# Mutating a minibinder against YtxJ

A lone cysteine sits in a surface loop of YtxJ, a bacillithiol system redox-active protein from Bacteroidota. Around it, loops, helices and strands form the site addressed here by a 94-residue minibinder.

Target sequence: MNWIKITSLKDWEAAKEKSFQNTIIIFKHSTTCSISLATLARFERQWNNEKPENIDAYFLDLLSFRPISNQIALDTAVTHQSPQLIVIKNGSAIYNASHNGINVEDIIEM

Starting binder sequence: SLTVEQKLAQAKRNFKRMKRDAKPGLKSDKAKARARVAKVRAAGGKTAAGKAKIAEIRADMAENVQSHKIFNKRDPINYARKKRKIREEGRLNS

The binder's second helix supplies most of the starting contacts, running from the target's L63 and R66, past the cysteine C33 and its neighbor I35, to H99, N100, E105 and D106. Each candidate is compared with the working design, the best one so far, and mutated positions always belong to the binder. All structures and binding outcomes here are computational predictions, not assay results.

## D to L at position 75

This mutation is predicted to weaken binding greatly. The binder's D75 hydrogen-bonds to the target's N100, which a leucine side chain cannot do. The candidate has no reliable pose, so we can only infer that leucine suits this polar spot poorly.

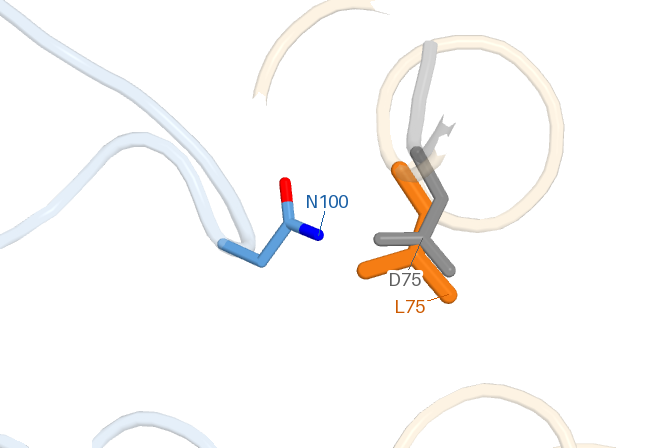
D to L at position 75, overlaid on the earlier pose near target N100, with the old side chain gray, the new one orange and target residues blue. The close-ups each come from a single predicted structure, whose polar contacts are dashed; the text follows the consensus of the predictions, so the two can differ.

## N to D at position 78 and K to R at position 85

Together, these score far below the working design. The binder's N78 packs against and hydrogen-bonds to target N100, while its K85 forms a salt bridge with target D106. Both substitutions look conservative, yet no dependable pose emerges, and we cannot tell which is responsible.

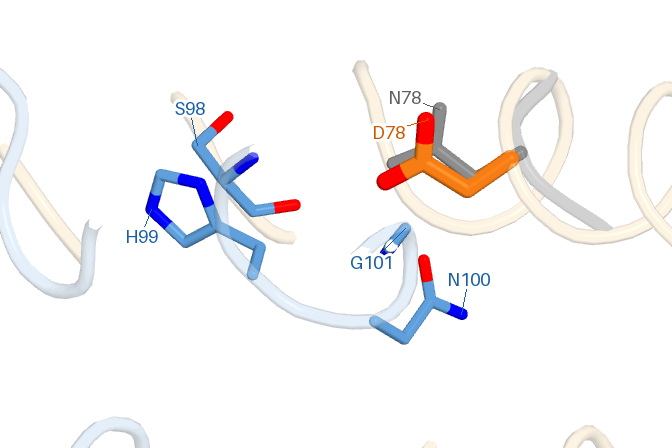
N to D at position 78, overlaid on the earlier pose beside target S98, H99, N100 and G101.

## A to K at position 48 and H to F at position 68

Predicted affinity decreases sharply. The binder's A48 has no steady target contact, but its H68 hydrogen-bonds to target S34 and rests against I35. Phenylalanine keeps a ring without the hydrogen-bonding nitrogens. That could matter, but the pose is uncertain and the lysine may contribute.

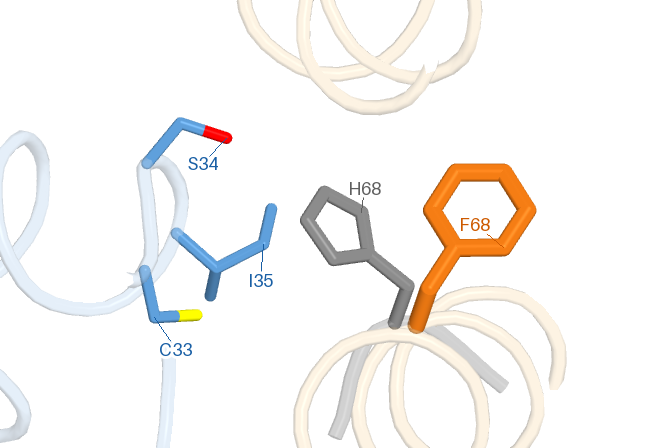
H to F at position 68, overlaid on the earlier pose beside target C33, S34 and I35.

## D to H at position 75 and N to T at position 78

The pair is predicted to be highly damaging. Both original residues hydrogen-bond to the target's N100. Their replacements are polar but differently shaped, and without a trustworthy pose their separate effects remain unknown.

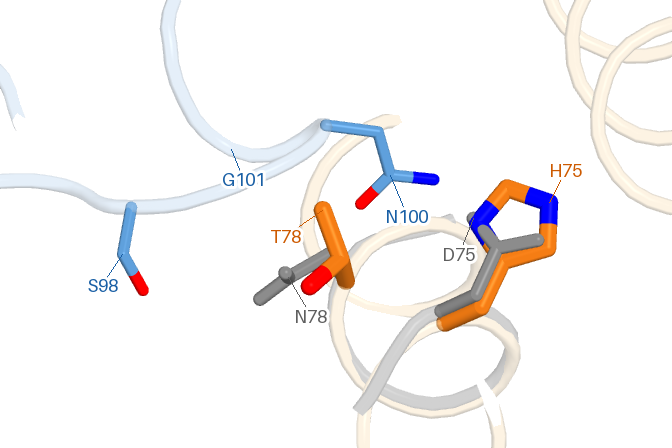
D to H at position 75 and N to T at position 78, overlaid on the earlier pose near target S98, N100 and G101.

## F to I at position 71

Predicted binding is weaker. The binder's F71 lies against target I35. Isoleucine reaches both I35 and H99 in a shifted pose, where binder D60 also gains a salt bridge to target R66. These gains do not explain the decline, though a flat ring may fill the space better than a branched chain.

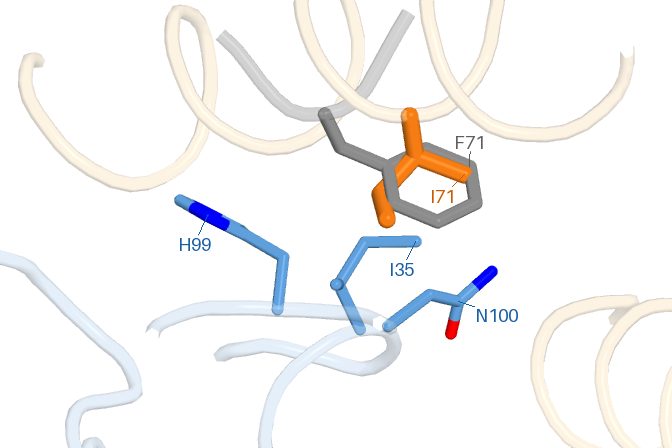
F to I at position 71, with target I35, H99 and N100.

## E to K at position 63

This candidate scores far below the working design. The binder's E63 makes a salt bridge with target R66 and a hydrogen bond with H80. Lysine cannot be placed with confidence, and repulsion from the positive R66 is a plausible cause.

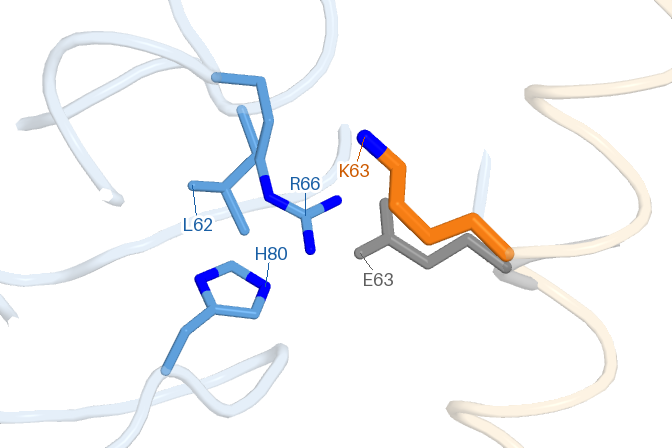
E to K at position 63, overlaid on the earlier pose among target L62, R66 and H80.

## G to Y at position 25

Predicted affinity increases, and this becomes the working design. Glycine and tyrosine both only graze the target's S34, so direct contact explains little. The pose shifts, however, and binder D60 gains a salt bridge with target R66. Replacing flexible glycine may also steady the binder's first helix.

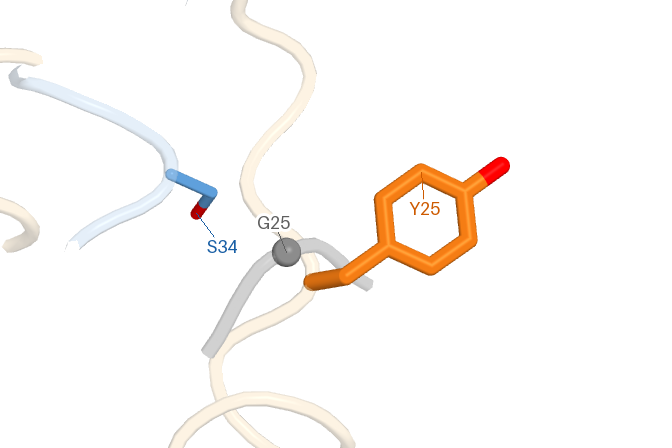
G to Y at position 25, near target S34.

## N to F at position 78

The mutation is predicted to be advantageous and is carried forward alongside Y25. Asparagine packs against target N100 and hydrogen-bonds to its backbone, whereas phenylalanine covers both N100 and G101. Glycine has no side chain, so a flat ring can lie close to the backbone there. That packing apparently outweighs the loss of hydrogen bonds to N100, including the one from binder D75.

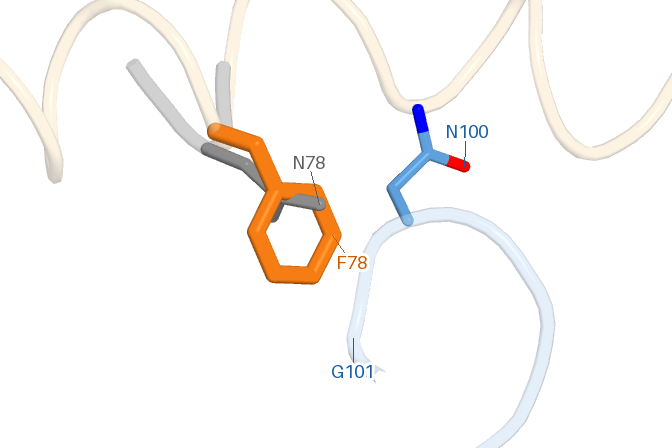
N to F at position 78, with target N100 and G101.

## E to W at position 56

This candidate scores below the working design. The binder's E56 only brushes target L63, while tryptophan settles against R45, Q46 and N49 in a different pose. The large ring may favor another patch, but the resulting arrangement ranks lower.

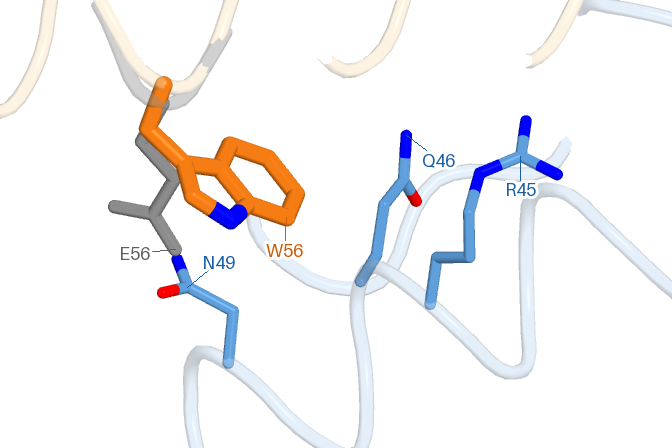
E to W at position 56, with the earlier binder overlaid on the new pose near target R45, Q46 and N49.

## Y to I at position 25 and D to A at position 75

Predicted binding is much weaker. At this stage the binder's Y25 and D75 make only glancing contact with target S34 and N100, respectively, yet replacing them leaves no reliable pose. Such light contacts do not account for the result, and neither mutation is isolated.

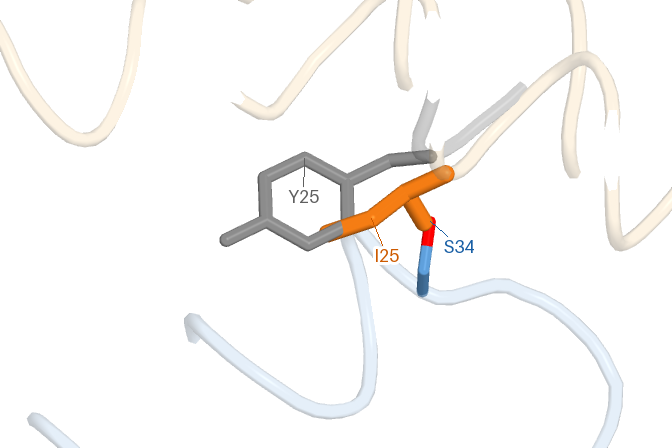
Y to I at position 25, overlaid on the earlier pose near target S34.

## R to N at position 74

This is predicted to strengthen binding, so N74 joins Y25 and F78 in the working design. Arginine hydrogen-bonds to the side chain and backbone of target S98 and packs against N100. Asparagine keeps only the packing. The contacts offer no clear reason for the gain, but the bonds to S98 appear dispensable.

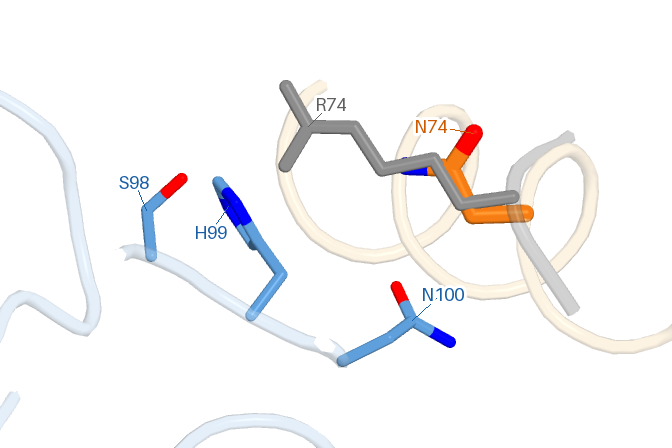
R to N at position 74, with target S98, H99 and N100.

## S to D at position 67

Predicted affinity decreases steeply. The binder's S67 hydrogen-bonds to the backbone of target S82, while aspartate instead touches and hydrogen-bonds to H99. Binder E63 loses its packing on S82, although binder K85 gains a salt bridge to target D106. Serine's small hydroxyl, which can donate a hydrogen bond, probably fits here better than a carboxylate.

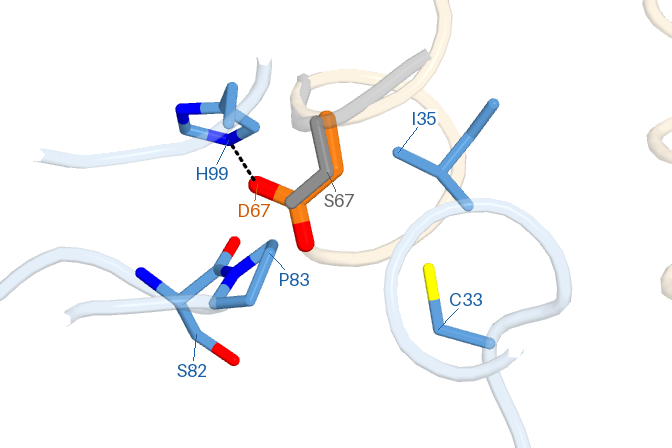
S to D at position 67, among target C33, I35, S82, P83 and H99.

## E to W at position 63

The mutation is predicted to be severely damaging. Glutamate engages target R66, H80 and S82, and tryptophan trades all this for packing on L63 in a shifted pose. Together with the lysine result, this suggests that the position needs an acidic partner for R66 and H80.

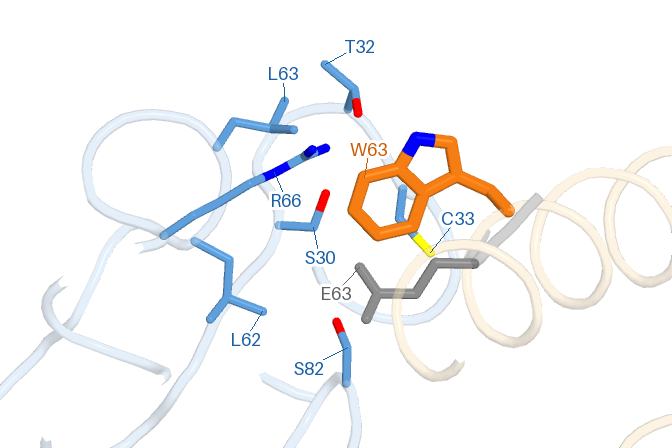
E to W at position 63, with target residues including L62, L63, R66 and S82.

## N to T at position 74

This candidate scores below the working design. Asparagine packs against the target's N100, whereas threonine hydrogen-bonds to it. As with arginine, a hydrogen bond from this position does not ensure a better result. Threonine's branching near the backbone may sit less comfortably in the helix.

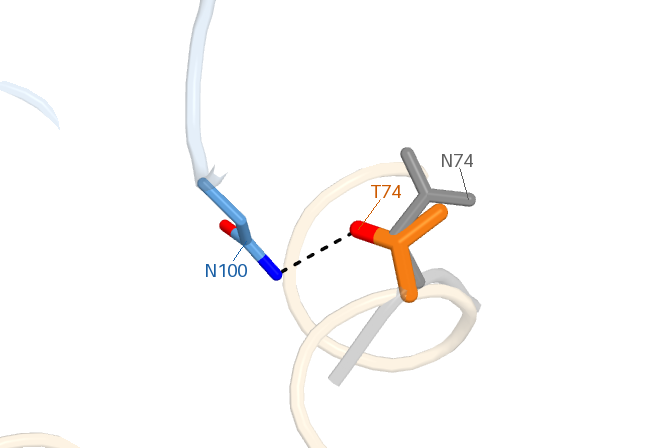
N to T at position 74, beside target N100.

## F to M at position 78

Predicted binding is weaker. Methionine keeps the contact with target N100 but loses phenylalanine's contact with G101. Both side chains are hydrophobic, so the ring's broad, flat shape seems to matter.

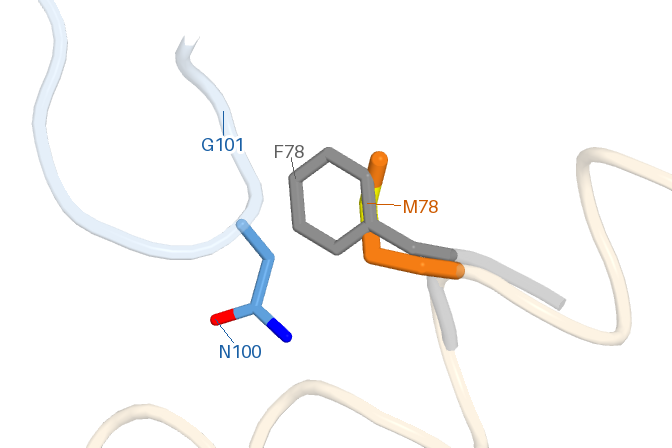
F to M at position 78, with target N100 and G101.

## S to H at position 67 and F to V at position 78

Predicted affinity decreases greatly, and no credible pose is found. Histidine replaces the serine bonded to the backbone of target S82, and valine replaces the ring covering N100 and G101. Single mutations have favored both original residues, so either change, or both, could be responsible.

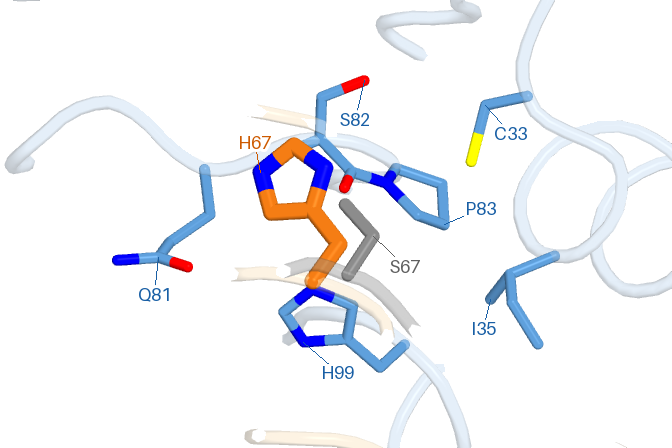
S to H at position 67, among target residues including I35, S82, P83 and H99.

## N to K at position 64

This is predicted to weaken binding greatly. The binder's N64 hydrogen-bonds to the backbone of target T32 and packs against C33. Lysine keeps these contacts and adds more with T32. Elsewhere, though, binder D29 loses its packing on target C33 and S34, and binder D60 on target L63. The longer chain may gain locally while prying its neighbors away.

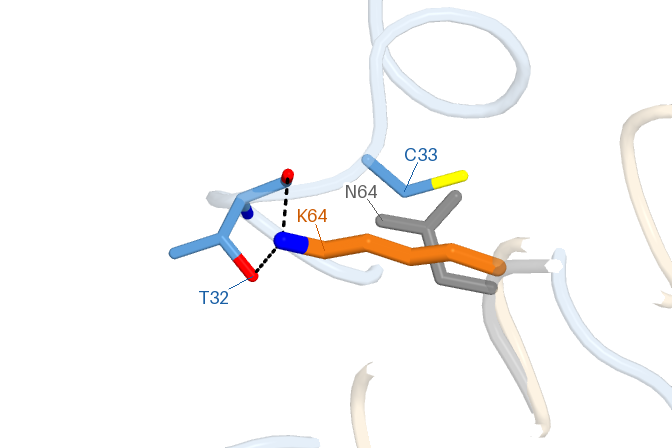
N to K at position 64, with target T32 and C33.

## D to N at position 60 and I to T at position 70

The pair scores above the working design and is kept. Position 60 stays against target L63, exchanging its salt bridge with R66 for a hydrogen bond. Position 70 goes from packing on target H99 to scarcely touching it.

As the pose shifts, the binder's first helix gains contacts: F15 and M18 meet target N100, and Y25 meets I35. Binder F71 loses its contacts with N100, and D29 its packing on C33. The broader involvement of the first helix may explain the gain, but neither mutation can be credited alone.

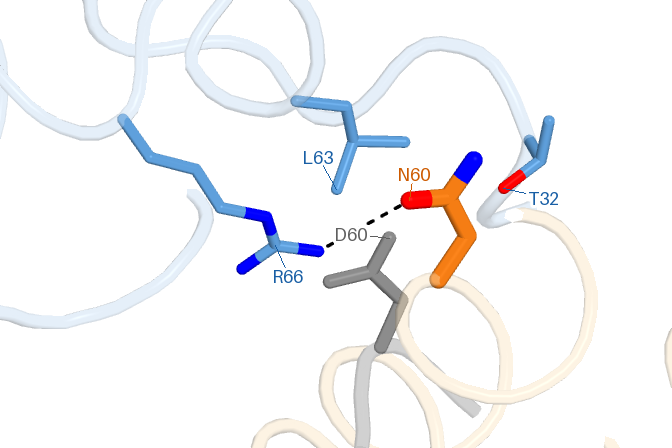
D to N at position 60, with target T32, L63 and R66.

## What YtxJ wants from a binder

The best design carries Y25, N60, T70, N74 and F78. It scores far above the starting binder, and its interface is predicted with confidence.

Final binder sequence: SLTVEQKLAQAKRNFKRMKRDAKPYLKSDKAKARARVAKVRAAGGKTAAGKAKIAEIRANMAENVQSHKTFNKNDPIFYARKKRKIREEGRLNS

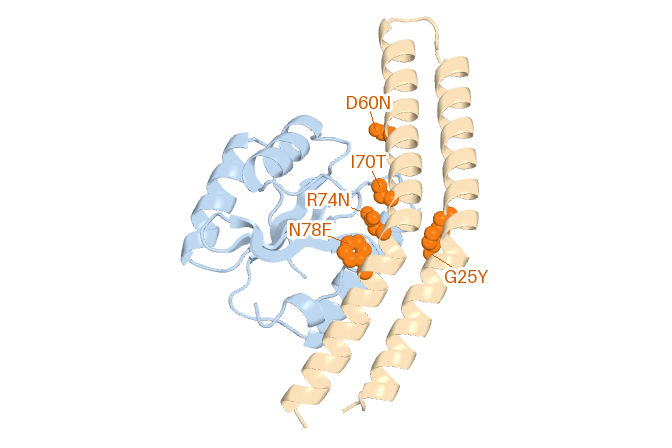
The whole final complex, with the target pale blue, the binder pale orange and side chains that differ from the start as orange spheres.

The predictions favor precisely fitting polar residues along the binder's second helix: acidic E63 facing target R66 and H80, small S67 against the S82 backbone, and compact N64 beside C33. Binder D75 hydrogen-bonds to target N100 in the final model, and asparagine is the best residue tried at position 74.

They also favor aromatic rings at binder positions 25, 71 and 78. In the final model, Y25 covers target S34, I35 and A38, F71 lies on I35 and H99, and F78 spans A97, S98 and G101. Binder D29 bonds to target S34, H68 rests on I35, R81 engages Y95 and N96, and K82 and K85 meet the acidic patch of E105 and D106, though none of these was tested alone.

The predictions argue against lysine or tryptophan at 63, lysine at 64, aspartate at 67, leucine at 75, tryptophan at 56, and giving up the rings at 71 or 78. Several of these mutations make new contacts and still score lower, so judge each by what happens across the whole interface.